The binder covers a mostly helical surface of a DUF7795 domain-containing protein from Chenopodiaceae. This surface combines nonpolar side chains, including a tyrosine ring, with polar and charged groups. The binder is an 81-residue miniprotein with three helices. All structures and binding changes are computed, not measured, with each variant judged by a model's assessment of its predicted interface.

Target sequence: MDDRKHSWCVLEELNHGTSGMEGEGNFVSNLDDEMKEILAEFMVVVVQFEELVEVGRKYLIRFQQALEVLQHPSIYESSELVRSIIKANKTKRINAYVEAGCINAFNNTNNVSHLNTSLGDLRDFLTQAKIIIDKLESLVDKAGNALIMNQSSEQVVASQKLDAADCASYIAVIYSMLKQDYTMQNNIVSSLNFTTSNGELESYCLMWMLRPFINDGVIHQALRYTSIR

Starting binder sequence: MVTLEEMEEAVDLFAQEIEFFLRHGFFDANELAEIFAELIRNYARQQGFSPSAIRRLMRRFRRLVREAAARARRRSARRRR

Predicted complex (target, then binder):
Amino acid sequence: MDDRKHSWCVLEELNHGTSGMEGEGNFVSNLDDEMKEILAEFMVVVVQFEELVEVGRKYLIRFQQALEVLQHPSIYESSELVRSIIKANKTKRINAYVEAGCINAFNNTNNVSHLNTSLGDLRDFLTQAKIIIDKLESLVDKAGNALIMNQSSEQVVASQKLDAADCASYIAVIYSMLKQDYTMQNNIVSSLNFTTSNGELESYCLMWMLRPFINDGVIHQALRYTSIR
Amino acid sequence: MVTLEEMEEAVDLFAQEIEFFLRHGFFDANELAEIFAELIRNYARQQGFSPSAIRRLMRRFRRLVREAAARARRRSARRRR
């Protein structure tokens, strides 16, 4: 099947004189195609990070809920009058509430177990997120190497370098944004313990939701450029 | 002697407990609200409060529970975002 194409290709090279060895059109097209492939691969990994961050946000909310239960004061300790109201009207219904532990503190073993599970899930999130960040970093390096190798091999038309430079710019900017987001998440999780205040934890949940280092417009532009949705 | 103002403060504390259970779902919050309403009413009667004072306490408790339920619904909606 290749014999007819070989004959045709050989004739085209012979007809082009010096242009056959120059191959600038093919060389430039290969760089643009390579950078677009790297960006497309990069954006697949970015989407994986975005999905994982949402999972991490849910784990943080679960930790918040479990900590609120652990730190909930007994209503008996709220007021002497409240104690008197409850004691004066002990019925089977109020006794069932007390016996379920609702007044004196919910099951501490269960609460500590839920907190430890939530912290474990958050630490597993950090491990998974670090793997994704390292994949993104390797793709940043791959894009940089592709640019360096094409500069070394020959002079490239400026307009073609600009298209590849645009892809490399998306990769670098988006990597920087996600790296800062991960660093924030790592700092939040590292700060969590059983004595974290409600105010601190509300601030952490807000920061995670807001994602202040992320420019969604840039990410959406890169997705449209690669036709990823 | 327990004042109406002191009873209103206790009502507020019972309503806060209801809000805690609404947020976490550990117990039937409607059943717990009925239990607390009975406790408040019976104790106020035992302390000699007038029927009108008792109605005022019960209106306060029901209002606070309704407001707590609304806050719990808004919190749940924000978490889904």

Each trial makes swaps in the binder and is compared with the parent, the best design up to that point.

## Trial 1: positions 21 and 46

Swapping phenylalanine 21 to asparagine in helix 1 and glutamine 46 to valine in helix 2 makes computed binding go up. The phenylalanine lies against target Tyr97 and Cys102, whereas the asparagine hydrogen-bonds to Tyr97. Position 46 gives up faint contacts with target Ala88 and Asn89, and helix 3 gains polar contacts. The bond to the tyrosine may help, although neither swap is tested alone. Both are carried forward.

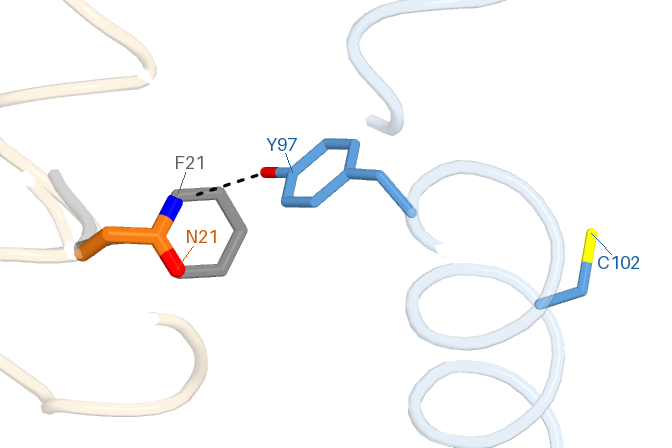
Phenylalanine 21 to asparagine beside target Tyr97 and Cys102, with the old side chain gray, the new one orange and target residues blue. Throughout, dashed lines are the polar contacts of just the one model drawn; the text goes by what most predictions agree on, which may be fewer bonds.

## Trial 2: positions 7 and 31

Methionine 7 to isoleucine in helix 1, with glutamate 31 to aspartate in helix 2, leaves computed binding about level. Position 7 leaves target Ile85 and only grazes Leu81, while the shorter acid loses the salt bridge to target Arg93. Neither contact appears essential, and the parent stays.

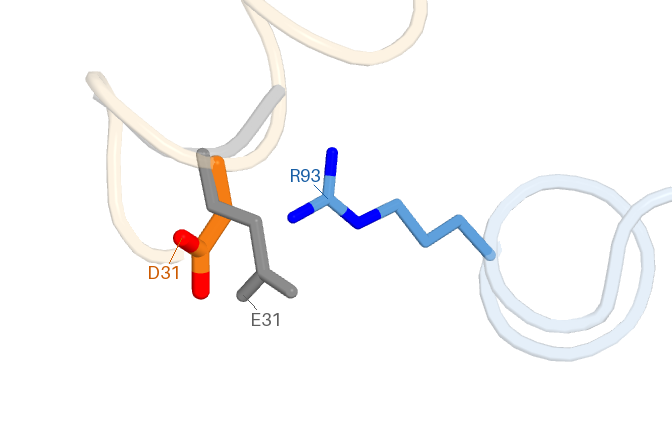
Glutamate 31 to aspartate, with target Arg93.

## Trial 3: positions 17 and 75

With glutamate 17 to leucine in helix 1 and arginine 75 to glutamine in helix 3, the design is predicted to bind far more weakly. In the parent, the glutamate hydrogen-bonds to target His72 and Tyr97, and the arginine forms salt bridges with target Glu68 and Glu202. Leucine cannot make those hydrogen bonds, and glutamine has no charge. The variant has no reliable placement on the target, and either loss could be responsible. Both swaps are dropped.

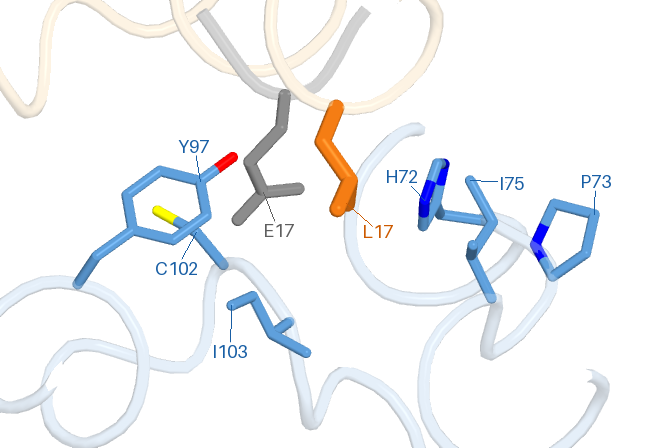
Glutamate 17 to leucine, with target residues including His72, Ile75 and Tyr97.

## Trial 4: positions 14, 26 and 78

Phenylalanine 14 to alanine in helix 1, phenylalanine 26 to leucine in the following loop and arginine 78 to leucine in helix 3 have little predicted effect. Alanine abandons most of a nonpolar patch formed by target Ile75, Val82, Ile85 and Ile86. Position 26 still meets target Val69, and position 78 keeps Met209 but loses its salt bridge to Glu202. New salt bridges from binder Glu34 and Glu38 to target Arg93 may compensate. The parent is retained.

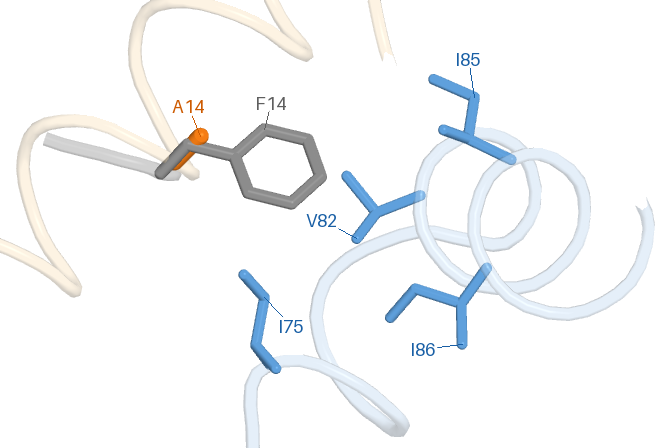
Phenylalanine 14 to alanine, with target Ile75, Val82, Ile85 and Ile86.

## Trial 5: positions 17 and 43

Glutamate 17 to histidine and, in helix 2, tyrosine 43 to isoleucine give a much poorer predicted binder. Histidine bonds to target His72 and Ser78 but loses Tyr97. The binder's tyrosine spans target Leu81, Ser84, Ile85 and Ala88, of which the smaller isoleucine reaches only Ile85. Both the lost hydrogen bond and the reduced coverage could contribute, and neither swap is kept.

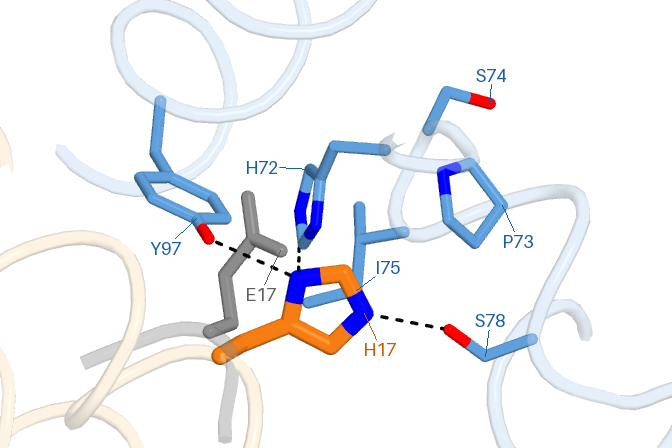
Glutamate 17 to histidine, with target residues including His72, Ser78 and Tyr97.

## Trial 6: positions 6 and 20

Computed binding goes down sharply when glutamate 6 to aspartate is paired with phenylalanine 20 to glutamate, both in helix 1. In the parent, position 6 only brushes target Leu81, while the phenylalanine rests on target Val69 and His72. The variant cannot be placed with confidence. The likelier cause is position 20, where an acid replaces a nonpolar ring near target Glu68. The parent stands.

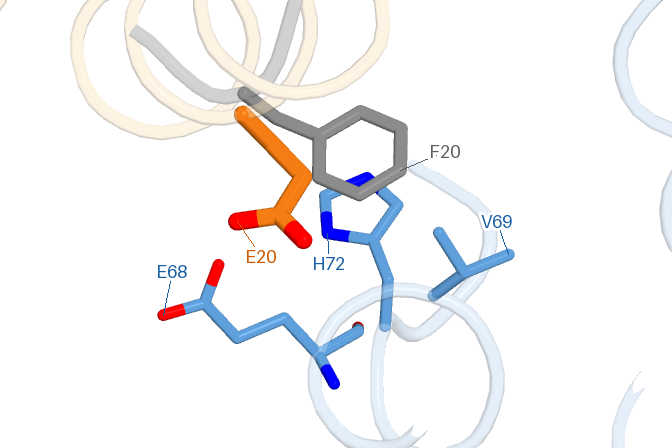
Phenylalanine 20 to glutamate, with the variant laid onto the parent's pose beside target Glu68, Val69 and His72.

## Trial 7: positions 7 and 27

Methionine 7 to leucine and phenylalanine 27 to tryptophan, the latter in the loop after helix 1, yield a design predicted to bind more tightly. The phenylalanine meets only target Tyr97, while the larger tryptophan also covers Ala96 and Ala100. Leucine makes only light contact with target Leu81 and Ile85, so the wider aromatic surface is the more plausible source of the gain. Both swaps enter the parent.

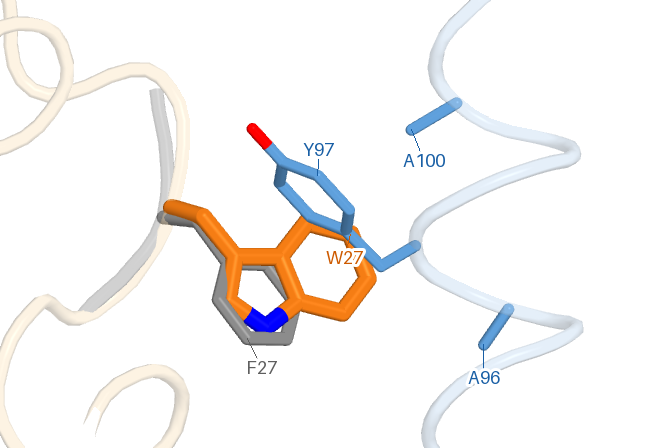
Phenylalanine 27 to tryptophan, with target Ala96, Tyr97 and Ala100.

## Trial 8: positions 24 and 35

The predicted effect of histidine 24 to tyrosine in helix 1 and isoleucine 35 to aspartate in helix 2 is negative. Tyrosine keeps the histidine's contacts with target Gln65, Glu68 and Val69, including the hydrogen bond to Glu68. Aspartate stays against target Ile94 and turns a packing contact with Arg93 into a salt bridge, while binder Glu34 loses its own bridge to that arginine. These contacts do not explain the decline. The pair is discarded.

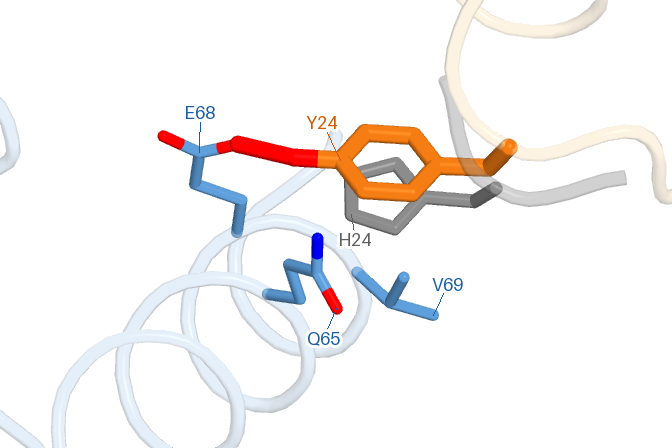
Histidine 24 to tyrosine, with target Gln65, Glu68 and Val69.

## Trial 9: positions 38 and 39

Glutamate 38 to asparagine and leucine 39 to glycine, neighbors in helix 2, leave predicted binding essentially unchanged. Position 38 remains marginal. Glycine gives up the leucine's packing against target Asn89 and Ile94, but its backbone hydrogen-bonds to Asn89, as does binder Asn42. Polar contacts may therefore offset the lost packing here. The parent does not change.

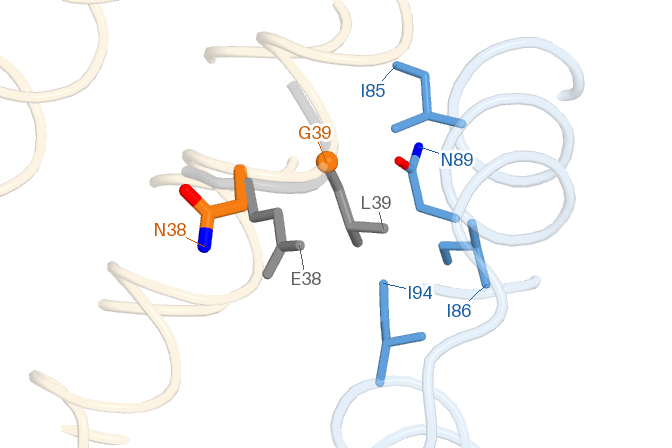
Leucine 39 to glycine and glutamate 38 to asparagine, with target Ile85, Ile86, Asn89 and Ile94.

## Trial 10: positions 23 and 35

Arginine 23 to valine in helix 1, together with isoleucine 35 to valine, is expected to make a weaker binder. Position 35 keeps target Arg93 and Ile94, but position 23 loses its salt bridge to target Glu68. Binder His24 also packs less against Glu68, and helix 3 loses hydrogen bonds. Removing a positive charge beside this acid is the more evident cost, and the swaps are set aside.

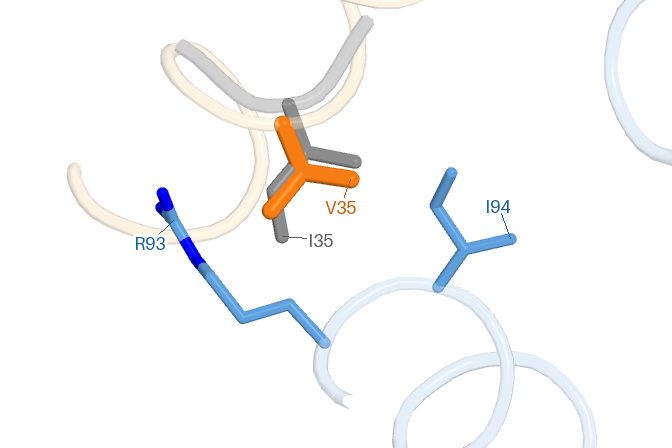
Isoleucine 35 to valine, with target Arg93 and Ile94.

## Trial 11: positions 6 and 17

Glutamate 6 to methionine and glutamate 17 to leucine send computed binding far down. No dependable pose emerges. Position 6 has almost no target contact to lose, whereas leucine again removes the group that bonds to target His72 and Tyr97. Binder Arg75 is intact this time, which strengthens the case that position 17 is responsible. Neither swap is adopted.

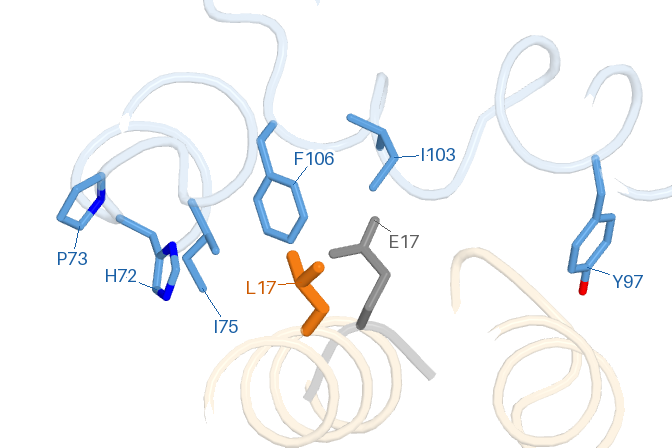
Glutamate 17 to leucine, with target residues including His72, Tyr97 and Phe106.

## Trial 12: positions 31 and 81

Glutamate 31 to methionine, with arginine 81 to leucine at the binder's C terminus, gives a comparable predicted binder. Methionine loses the salt bridge to target Arg93, and position 81 only skims target Arg57 with either side chain. As in trial 2, the bridge from position 31 seems dispensable. The parent remains.

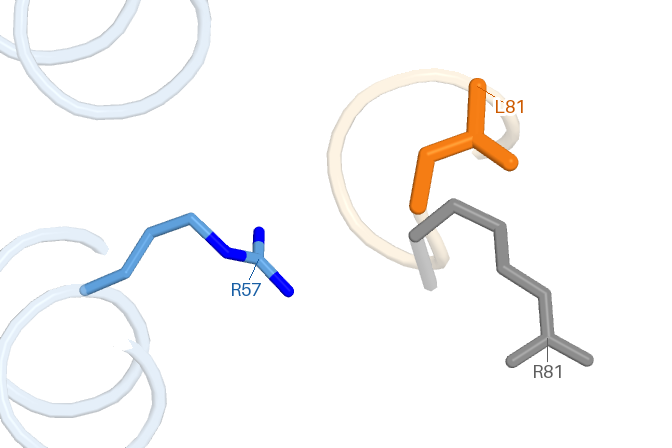
Arginine 81 to leucine, with target Arg57.

## Trial 13: positions 14 and 38

After phenylalanine 14 to isoleucine and glutamate 38 to aspartate, the design is predicted to bind more weakly. Isoleucine retains only Val82 of the target's nonpolar patch, and aspartate loses a faint contact with target Asn89. Lost packing may matter, but the still smaller alanine is tolerated alongside other swaps in trial 4, so size alone is no explanation. Both swaps are left behind.

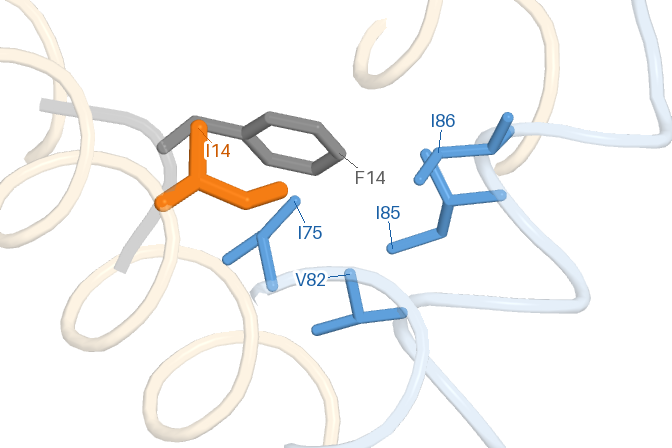
Phenylalanine 14 to isoleucine, with target Ile75, Val82, Ile85 and Ile86.

## Trial 14: positions 13 and 21

Leucine 13 to tyrosine and asparagine 21 to isoleucine, both in helix 1, have a negative predicted effect. Tyrosine keeps target Val82 and adds Ser78 and Ser79. Isoleucine still touches target Tyr97 but cannot hydrogen-bond to it. Together with trial 1, this suggests a preference for a polar partner at position 21, although the bulkier tyrosine may share the blame. The parent is kept.

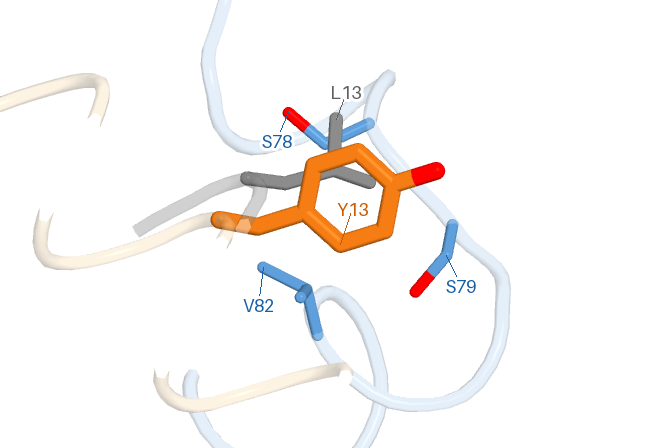
Leucine 13 to tyrosine, with target Ser78, Ser79 and Val82.

## Trial 15: positions 31, 35 and 79

Glutamate 31 to glutamine, isoleucine 35 to aspartate and, in helix 3, arginine 79 to aspartate produce a better predicted binder. Glutamine lies against target Arg93, and the aspartate at 35 takes over the salt bridge from positions 31 and 34. Position 79 keeps target Ile61 but loses Arg57, Gln64 and Gln65. Reversing its charge may suit the nearby Arg57, though no salt bridge forms. The same swap at 35 accompanies a decline in trial 8, so its effect may depend on its partners. All three swaps are carried forward.

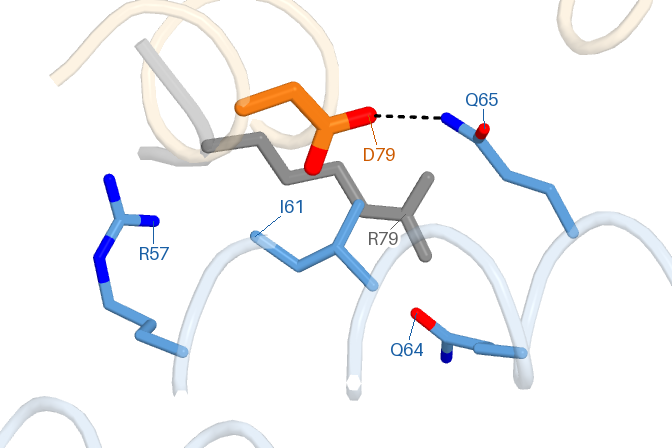
Arginine 79 to aspartate, with target Arg57, Ile61, Gln64 and Gln65.

## Trial 16: positions 7, 32 and 79

Computed binding goes down with leucine 7 to isoleucine, leucine 32 to serine in helix 2 and aspartate 79 to phenylalanine. Position 7 remains peripheral, and position 79 still meets target Ile61. The small, polar serine loses most of the leucine's contact with target Tyr97. That loss, or removal of the charge at 79, may account for the result. The parent is unchanged.

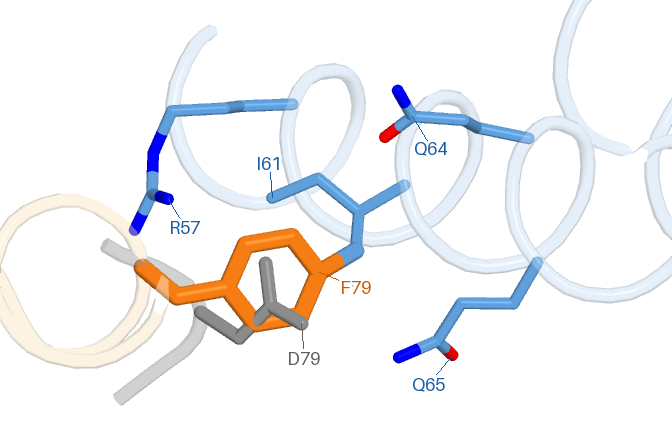
Aspartate 79 to phenylalanine, with target Arg57, Ile61, Gln64 and Gln65.

## Trial 17: positions 6 and 13

Glutamate 6 to glutamine and leucine 13 to isoleucine make no clear difference to predicted binding. Position 6 still grazes target Leu81, and isoleucine meets target Val82 as leucine does. These conservative swaps preserve the contacts and are not taken up.

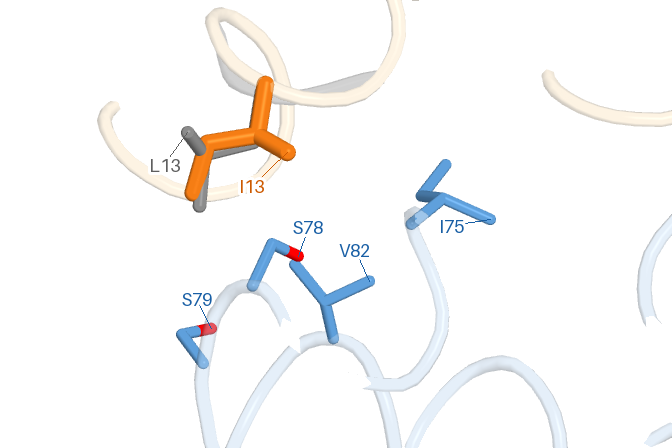
Leucine 13 to isoleucine, with target Ile75, Ser78, Ser79 and Val82.

## Trial 18: positions 17, 20 and 36

Glutamate 17 to asparagine, phenylalanine 20 to methionine and, in helix 2, phenylalanine 36 to isoleucine are expected to give a far weaker binder. Asparagine bonds to the backbone of target Cys102 instead of to His72 and Tyr97, and binder Asn21 also loses its bond to Tyr97. Methionine keeps target Val69 and His72 and adds Glu68 and Phe106, while position 36 loses target Ile75 and Ile94. The broken hydrogen-bond network is a likely cause, though lost packing may add to it. The swaps are dropped.

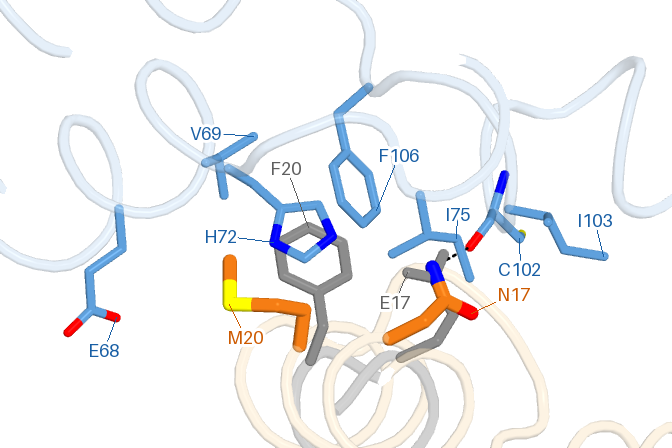
Glutamate 17 to asparagine and phenylalanine 20 to methionine, with target residues including Val69, His72, Cys102 and Phe106.

## The resulting design

The best design is that of trial 15, which also carries the swaps of trials 1 and 7. It is predicted to bind far more tightly than the starting binder, and its interface is modelled with confidence.

Final binder sequence: MVTLEELEEAVDLFAQEIEFNLRHGFWDANQLAEDFAELIRNYARVQGFSPSAIRRLMRRFRRLVREAAARARRRSARDRR

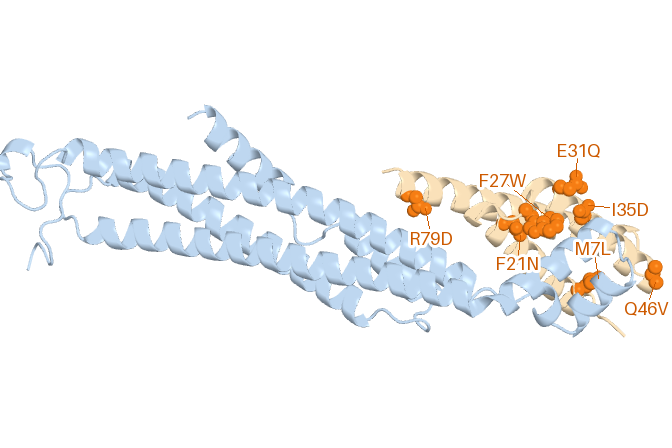
The whole final complex, with the target pale blue, the binder pale orange and side chains that differ from the start shown as orange spheres.

The predictions favor, above all, keeping binder Glu17, which bonds to both target His72 and Tyr97. Every variant with leucine, histidine or asparagine there has much weaker computed binding, although each carries other swaps too. Around target Tyr97, they favor a hydrogen-bonding Asn21, a broad aromatic Trp27 and a nonpolar Leu32 on the binder.

The favored designs also cover the target's nonpolar surface with rings: binder Phe20 on Val69, Phe36 on Ile75 and Ile94, and Tyr43 on Leu81 and Ile85. Binder Phe14 lies on the same surface, with more mixed evidence. Charges are complementary, with binder Arg23 and Arg75 facing target Glu68 and binder Asp35 facing target Arg93. Positions 6, 31 and 81 appear more tolerant. The predictions argue against replacing Glu17, placing an acid at position 20, trimming the side chains at 32, 36 or 43, or removing the positive charges beside target Glu68.